An exposed, acidic β-strand poses an awkward problem for a binder: its carboxylates and backbone groups are well satisfied by water, and any protein that covers them must compensate for the water it displaces. The site considered here, on the ribosomal processing cysteine protease Prp from Treponema sp., combines such a strand with its neighbouring strands, short loops and one face of a helix. The binder is an antibody Fv. All structures and binding effects described here are computed, and none has been measured.

The target sequence is: MTAVTLVKAKDGSVLKCKALGHAGFAESGKDIVCSAVTVLMRTAIQVLSDTSGIEFDTDTSTRGLLTFMVETKKSDPILQERISTIGDFLQKGFESLSEEFPENVTFELKLED

The starting Fv is: VH: QVQLQESGPGLVKPSETLSLTCTVSGFSVDDYRLHWVRQAPGKGLEWLGVISRRRILMYNTPFTSRLTISVDTSKNQFSLKLSSVTAADTAVYYCARRSDIAPDHWGQGTLVTVSS VL: EIVLTQSPDFQSVTPKEKVTITCRASQSVGNSLHWYQQKPDQSPKLLIKHAAKLESGIPSRFSGSGSGTDFTLTINSLEAEDAATYYCQQRFLGPQTFGQGTKLEIK

Predicted starting complex, target first:
């Protein structure tokens, strides 16, 4: 069972995404659902790391945990739009996975103030 | 002009808490991600942790149980506390600011020696 | 944890030489690899970010290349002031890590 939590700001931009479950998001190919969650998380991280002006960090300090956190400067609407699009993409992906594989993945969307 | 400066005791006894403060000027601690990094004498750099603008903390794995990073906005400072120190914690400690993807401004460093 | 391995650990070099330092990551970090210079008794100084982007104020004799797992820092015409230890750093996944360092000495 993999639990995914996506946290968005009021404007729809991603603040945080946490995946907790099966050990080793560094391992691929053992579980089709775990692999799908890993690809979504790693792909989001790659886009963030390729984008100037986005501040992010990841946390893998606990076994089976992968978290990333995102911050931007307030006055850049282009970056806000990009981060919102990443958030929409992740949300749709994790919703689809949880609907198709409810015994393997749970998904929760949170809005932060 | 952006500046960061570490301050704190240069000598700490084993099992006690190492406590350092980074005083910054030229920017607000509220506007940047803030890092602590250390370097044991003759060794390489070791990242300790970061605190985000929203006060989310991320620590390097070996330090998760011993390390606390905090921010004091009113003094424009941020701090490090490392509990239960041993001789292995002897190092030069750096504070740093990150404006983009990598830390771009560093303090001068302060040596902390852990010794009886 | 992503381990970064630099090569060589130490190199004695002649001024005006081209110097190449490598950094190999234990797993892909995309282009999220950065290079620092540290002179004795000084704090680290950012040279290159995102594998190849030269930081403002850094001389053009420094360059970086690579992506994924294999990265290179090049100093095209070494100057005496370049005697320092050089570190690669990744901030792609997990705790941020540094390579073990490469010390350059000028003869």
């Amino acid at each position: 069972m993999t639990a995914v939590t996506l946290v968005k700001a009021k404007d729809g931009s991603v603040l945080k995404c946490k995946a907790l479950g099966h050990a080793g998001f560094a391992e691929s190919g053992k579980d089709i659902v775990c692999s799908a969650v890993t690809v979504l998380m790693r792909t989001a991280i790659q886009v963030l790391s390729d984008t100037s002006g986005i501040e992010f960090d990841t946390d893998t300090s606990t076994r089976g945990l992968l978290t990333f956190m995102v911050e931007t400067k307030k006055s850049d609407p282009i970056l806000q739009e990009r981060i919102s699009t990443i958030g929409d993409f992740l949300q749709k992906g994790f919703e689809s996975l949880s609907e198709e594989f409810p015994e393997n993945v749970t998904f929760e969307l949170k809005l932060e103030d | 002009q952006v500046q960061l400066q570490e301050s704190g005791p240069g000598l700490v006894k084993p099992s006690e808490t190492l406590s350092l403060t980074c005083t910054v000027s030229g920017f607000s601690v509220d506007d940047y991600r803030l890092h602590w990094v250390r370097q044991a004498p003759g060794k390489g750099l070791e990242w300790l942790g970061v605190i985000s603008r929203r006060r989310i903390l991320m620590y390097n794995t070996p330090f998760t149980s011993r390390l606390t990073i905090s921010v004091d906005t009113s003094k424009n400072q941020f701090s490090l506390k490392l509990s239960s120190v041993t001789a292995a914690d002897t190092a030069v400690y750096y504070c740093a600011r990150r404006s983009d993807i990598a830390p771009d401004h560093w303090g001068q460093g302060t040596l902390v020696t852990v010794s009886s | 944890e992503i381990v970064l391995t630099q090569s060589p650990d130490f190199q004695s070099v002649t001024p005006k030489e081209k110097v190449t330092i490598t950094c190999r990551a234990s797993q892909s970090v995309g282009n999220s690899l950065h290079w620092y210079q540290q002179k004795p008794d000084q704090s680290p100084k950012l040279l290159i970010k995102h594998a190849a982007k030269l930081e403002s104020g850094i001389p053009s004799r420094f360059s970086g290349s690579g992506s994924g797992t294999d990265f290179t820092l090049t100093i095209n015409s070494l100057e005496a002031e370049d005697a320092a230890t050089y570190y690669c750093q990744q901030r792609f996944l997990g705790p941020q890590t540094f390579g073990q360092g490469t010390k350059l000495e000028i003869k």

Numbering is sequential along each chain and follows no antibody scheme. Binder residues are marked heavy or light, and all others belong to the target. Each mutant is compared with its parent, the best design up to that point.

In the starting model, heavy R33, in CDR-H1, forms salt bridges with target E55, D57 and E71. Heavy R53 pairs with E55 and E71, while heavy R98 and light R91 each pair with D57 and hydrogen-bond to the F56 backbone. Light F92 rests against the helix at I45 and Q46.

The first mutant combines heavy M58F, heavy R98S and light L93N, and predicted affinity is essentially unchanged. In CDR-H2, the phenylalanine covers D57, T58, D59 and M69, as the methionine does. Heavy S98 gives up the arginine's bonds to D57 and F56, and light N93 only grazes L66. New contacts from light N31 to D50 and light K53 to S52 may offset these losses. The parent is retained.

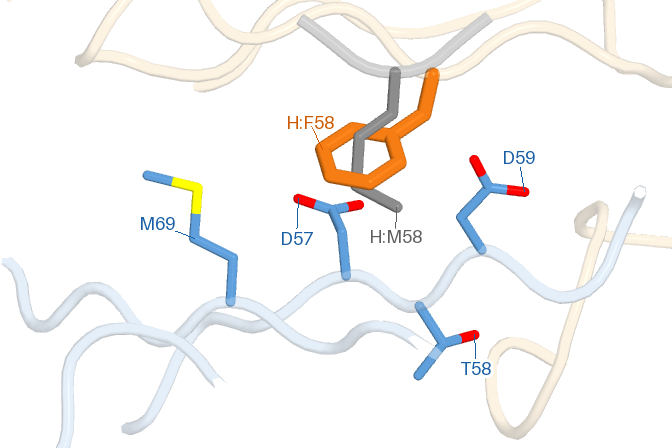
Heavy M58F beside target D57, T58, D59 and M69, with the old side chain in gray, the new one in orange and target residues in blue. Throughout, dashed lines are the polar contacts of just the one model drawn; some don't hold up in repeat predictions, and the text doesn't count them.

Heavy R54K, light F92Y and light G94Q together are expected to hurt. In the parent, heavy R54 lies against L15, light F92 meets the helix, and the backbone of light G94 bonds to T58. The mutant has no reliably modelled complex, so the cause is uncertain, although a side chain in place of glycine could crowd or reshape CDR-L3.

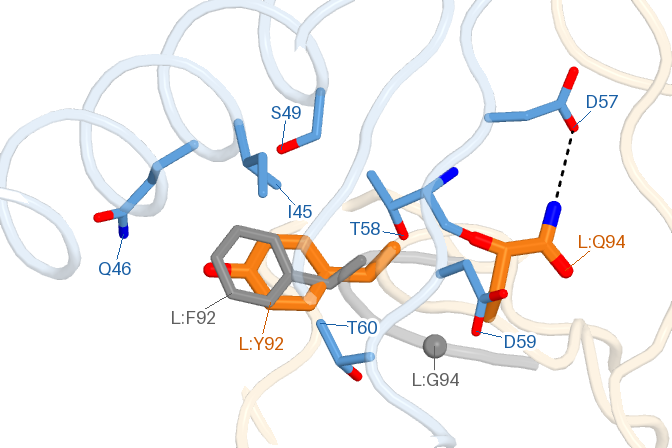
Light G94Q and F92Y near target I45, Q46 and T58.

With heavy D100N and light Q96R, predicted affinity falls. The parent's aspartate, in CDR-H3, hydrogen-bonds to target S52 and the G53 backbone, and its glutamine bonds to D57. An arginine might seem a natural partner for D57, but other arginines already surround that carboxylate. The model cannot place this mutant with confidence, so crowding of positive charge remains a conjecture.

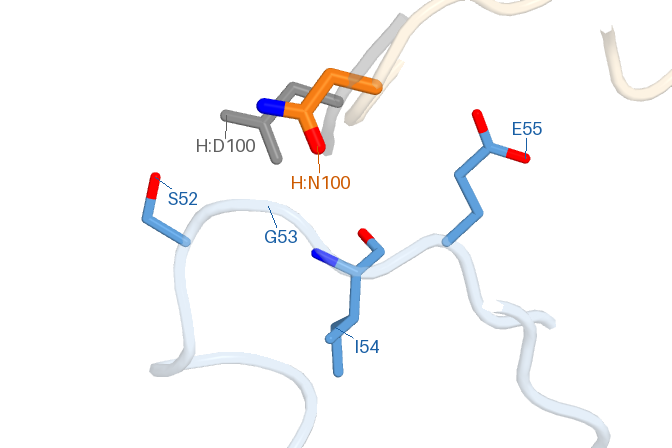
Heavy D100N beside target S52, G53, I54 and E55.

The mutant carrying heavy R98K and I101K is less likely to bind, by the model. Lysine keeps the charge of heavy R98 but lacks the branched guanidinium suited to reaching both D57 and the F56 backbone. The other lysine adds a charge where heavy I101 makes no steady contact. No dependable binding geometry emerges to separate the two effects.

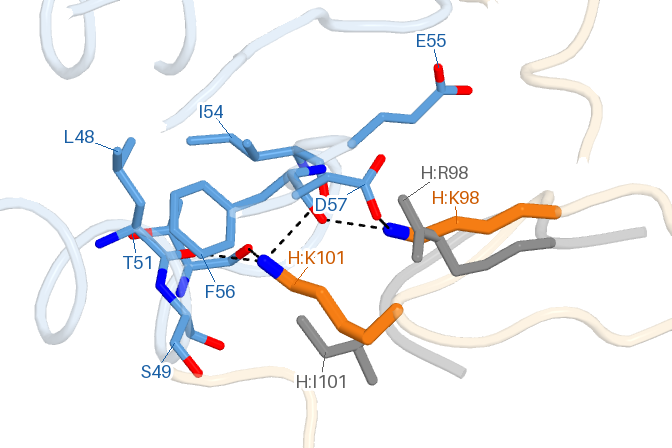
Heavy I101K and R98K near target L48, T51, E55, F56 and D57.

Heavy R33Q, made alone, comes out behind in the prediction. The arginine sits among E55, D57 and E71, and a shorter, neutral amide cannot reproduce its salt bridges. The Fv loses its well-defined position on the target, which suggests that this parent depends on the arginine as an anchor.

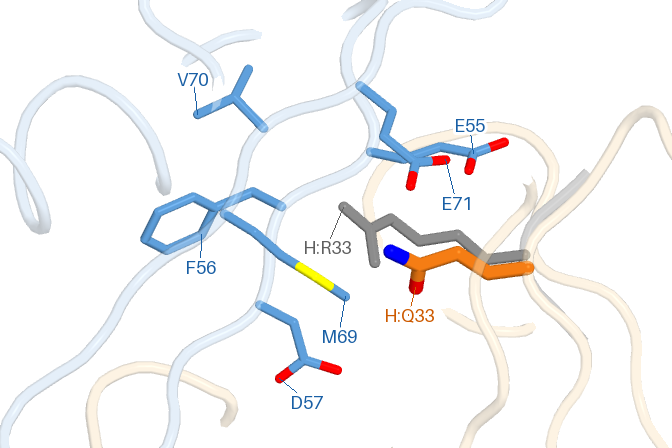
Heavy R33Q among target E55, F56, D57 and E71.

When light N31H, F92E and G94I are combined, the modelled interaction gets weaker. Light N31 only brushes S49 and D50 in the parent, whereas the other changes put a carboxylate beside hydrophobic I45 and a branched side chain at the backbone contact with T58. Either could be costly, but the predicted complex is too uncertain to tell.

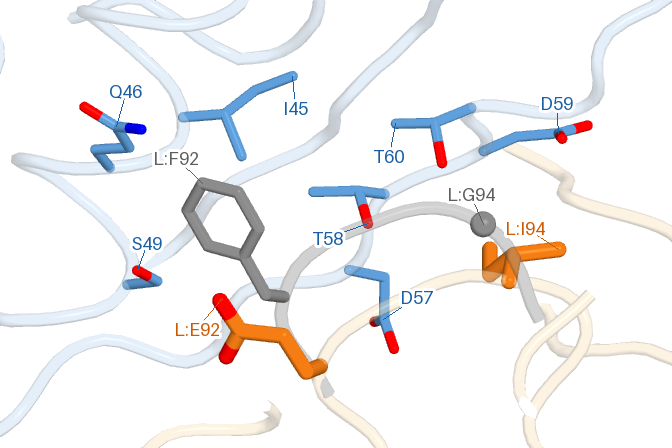
Light G94I and F92E near target I45, Q46 and T58.

Heavy R33M with heavy S52Y lowers predicted affinity. Methionine offers no charge or hydrogen-bond donor to the acidic cluster, and tyrosine is much bulkier than the serine that bonds to E71. Lost polar contacts and crowding are both plausible, though there is no trustworthy structure in which to check them.

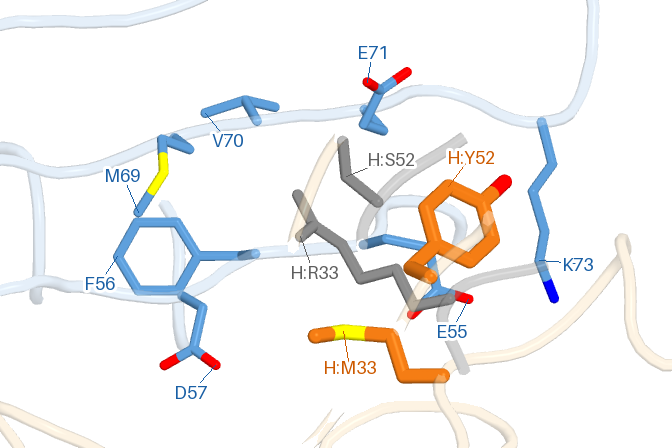
Heavy R33M and S52Y near target E55, D57, M69 and E71.

Light N31R, F92L and G94L are jointly expected to hurt. Leucine preserves hydrophobic character opposite I45, while the arginine adds bulk near S49 and D50 and the glycine facing T58 is again replaced. The model finds no convincing arrangement. Suspicion falls on loss of the glycine, which this mutant shares with two earlier ones, but none isolates it.

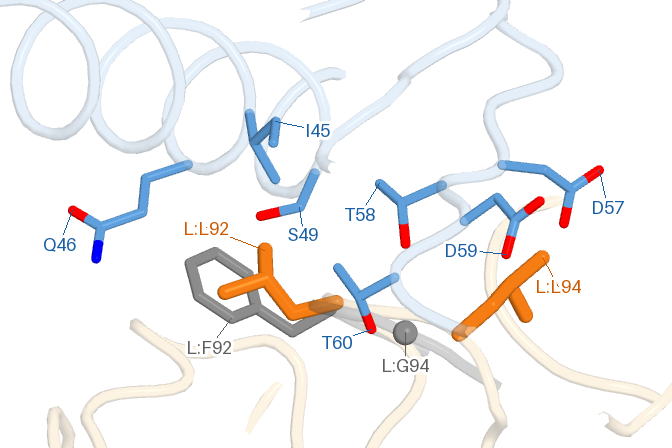
Light F92L and G94L near target I45, Q46 and T58.

With heavy R53M, heavy I101Q and light F92L, predicted affinity rises. Heavy M53 gives up the salt bridges to E55 and E71 but keeps its packing and backbone hydrogen bond with E71. Heavy Q101, unlike the isoleucine, engages the target: its side chain bonds to the T51 backbone, its own backbone bonds to E55, and it lies against F56. Light L92 still covers I45, and heavy R98 takes over from heavy R33 in pairing with E55. The new CDR-H3 contacts are an attractive explanation, although the credit belongs to the set. All three changes are carried forward.

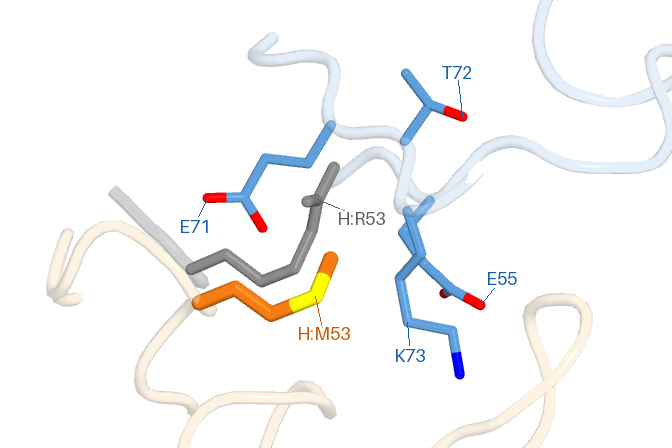
Heavy R53M beside target E55, E71, T72 and K73.

On this parent, heavy R33Q with heavy I56E makes the modelled interaction stronger. Heavy Q33 replaces the salt bridges to D57 and E71 with hydrogen bonds, and heavy E56 keeps the isoleucine's contact with M69 while adding a salt bridge to K16. The contrast with heavy R33Q alone shows how much context matters. The added CDR-H3 contacts may have made the arginine dispensable, or the K16 pair may pay for its loss. This mutant becomes the parent.

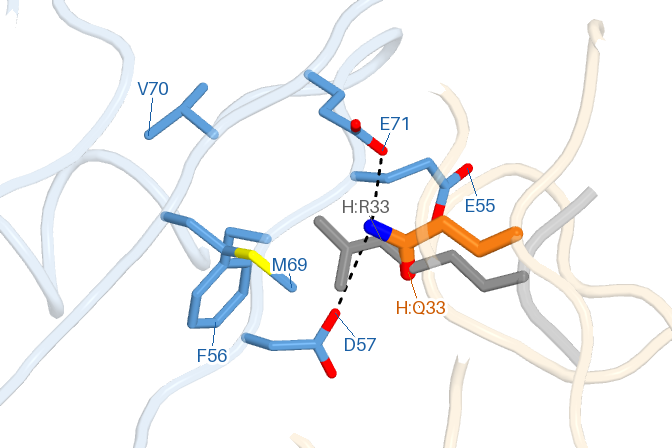
Heavy R33Q facing target E55, D57, M69 and E71.

Light L93Q leaves the prediction about level. The leucine's packing against I45 and T58 gives way to glancing contacts with R42 and T58, while the light G94 backbone gains a hydrogen bond to T60. The exchange appears roughly even, and the leucine stays.

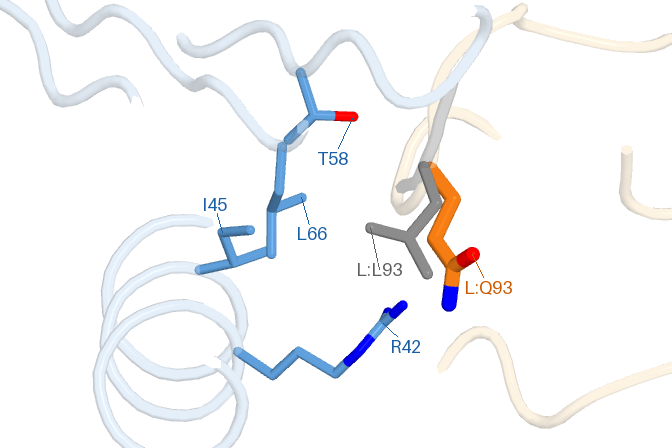
Light L93Q near target R42, I45, T58 and L66.

The combination of heavy M53R, heavy E56Y and light G94T comes out far behind in the prediction. The restored arginine touches E71 without recovering its original salt bridges, the tyrosine keeps M69 but forfeits the pairing with K16, and heavy Y32 loses its hold on K73. Light T94 actually adds hydrogen bonds at T58 and T60. Losses at the two target lysines may outweigh that gain, or the threonine may carry a conformational cost that contacts do not reveal.

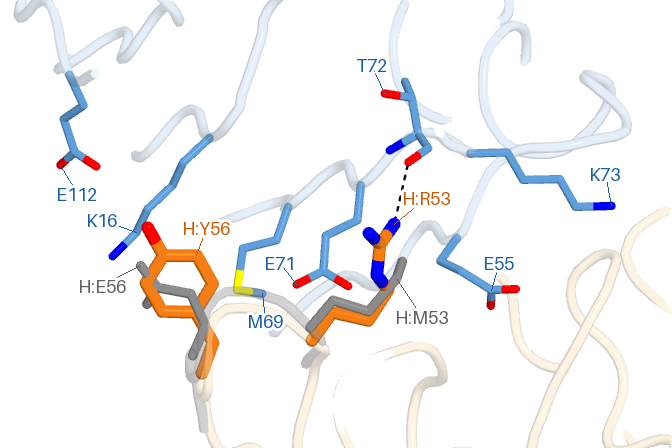
Heavy M53R and E56Y near target K16, M69, E71 and K73.

Heavy Q33K with heavy E56P is less likely to bind, by the model. Lysine restores salt bridges to D57 and E71, but proline abandons K16 and M69, and the hydrogen bonds from heavy Y32 to K73 and heavy S52 to E71 disappear. Positive charge at the acidic cluster, even with new light-chain bonds to R42 and D50, seems insufficient to cover these losses.

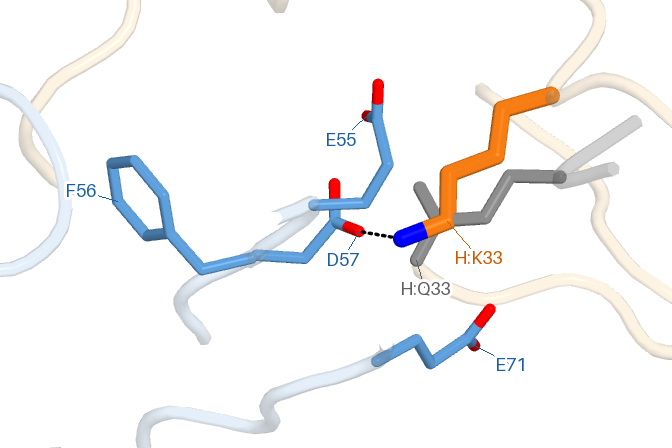
Heavy Q33K among target E55, F56, D57 and E71.

The single change heavy M58Y is expected to help. Tyrosine lies across the same residues as methionine, namely D57, T58, D59 and M69, and its flat, rigid ring may fit the strand surface better. Nearby, heavy R54 and R98 gain hydrogen bonds to the backbones of L15 and F56 respectively, while heavy S52 loses its bond to E71. Phenylalanine appears here only with other changes in a different parent, so no special role can be assigned to the hydroxyl. The tyrosine passes into the new parent.

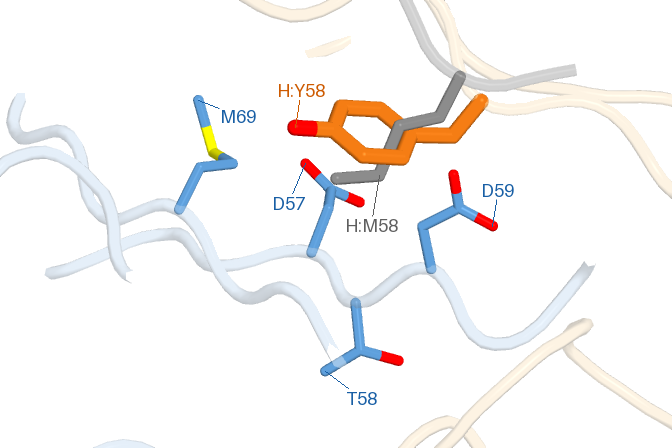
Heavy M58Y beside target D57, T58, D59 and M69.

Predicted affinity falls with heavy S99D and light L93N. The aspartate forms a salt bridge with K73 but also brings negative charge close to E55, which the serine merely skims. The asparagine loosens the leucine's packing on T58, and heavy D31 loses contact with K73. Repulsion and poorer packing may both contribute.

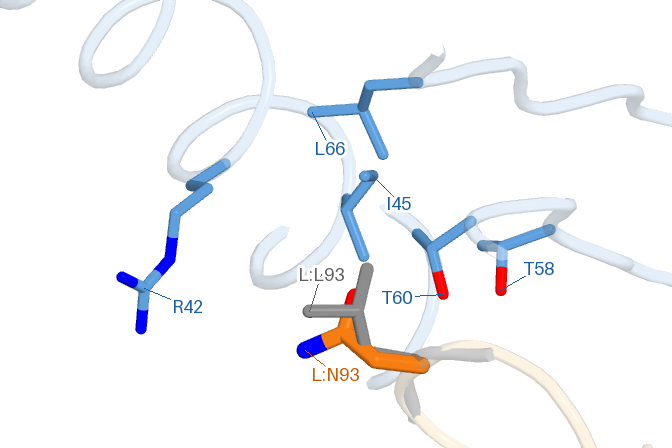
Light L93N near target I45, T58, T60 and L66.

Heavy S52T paired with light S32V weakens the modelled interaction. Both serines are marginal contacts in the parent. The threonine meets M69 and hydrogen-bonds to E71, the valine rests on S49, and heavy R54 gains a salt bridge to E71. These apparent gains do not explain the result, and neither change is kept.

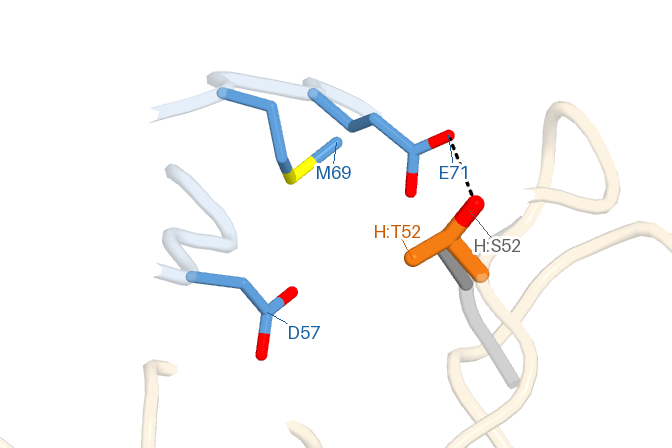
Heavy S52T beside target D57, M69 and E71.

Heavy S99D with light Q96H makes no appreciable difference to predicted affinity. The aspartate again sits between attraction to K73 and repulsion from E55, and the histidine, like the glutamine in this parent, scarcely reaches D57. The opposing charge effects may roughly cancel, which would point to light L93N in the earlier pairing, although the aspartate is never tested alone. The parent stands.

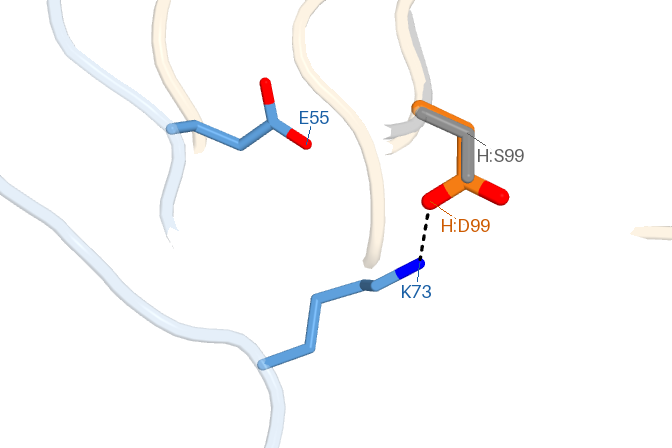
Heavy S99D between target E55 and K73.

The best design overall is therefore the one produced by heavy M58Y, which also carries heavy R33Q, R53M, I56E and I101Q and light F92L. It comes out far ahead of the starting Fv in the prediction, and its interface is modelled with confidence.

Its sequence is: VH: QVQLQESGPGLVKPSETLSLTCTVSGFSVDDYQLHWVRQAPGKGLEWLGVISMRRELYYNTPFTSRLTISVDTSKNQFSLKLSSVTAADTAVYYCARRSDQAPDHWGQGTLVTVSS VL: EIVLTQSPDFQSVTPKEKVTITCRASQSVGNSLHWYQQKPDQSPKLLIKHAAKLESGIPSRFSGSGSGTDFTLTINSLEAEDAATYYCQQRLLGPQTFGQGTKLEIK

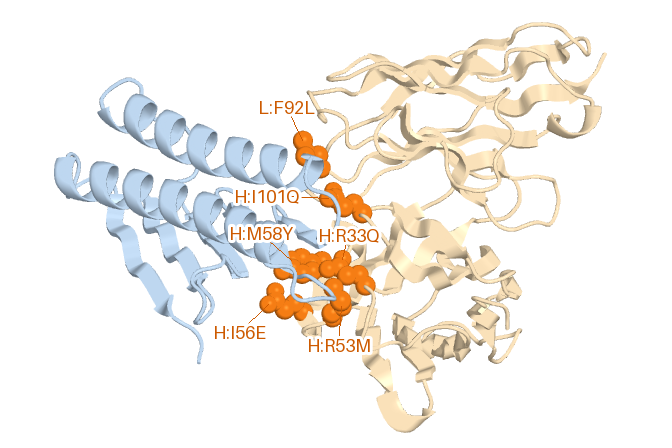
The final complex, with the target in pale blue, the binder in pale orange and side chains that differ from the start as orange spheres.

For this target, the predictions favor a binder that engages the exposed backbone and uses charge selectively. Heavy R98 and light R91 hydrogen-bond to the F56 backbone, with the former also pairing with D57, and heavy R54 reaches the backbones of L15 and V70. A glutamine at heavy 101 extends this pattern to L48 and T51. In that setting, neutral residues can face the acidic cluster: an amide at heavy 33 for D57 and E71, and a methionine at heavy 53 along E55, E71, T72 and K73. Around this core, the favored design has a carboxylate at heavy 56 opposite K16, a hydrophobic side chain at light 92 against I45, and a tyrosine across the strands at heavy 58, the only change whose predicted benefit is shown in isolation.

The predictions argue against removing heavy R33 before other contacts support the interface, and against giving up the K16 salt bridge. They also favor keeping glycine at light 94, since every mutant that replaces it falls behind, although always in the company of other changes. Extra salt bridges or a longer set of contacts do not by themselves ensure higher predicted affinity at this site, so each change is best judged in the parent that will carry it.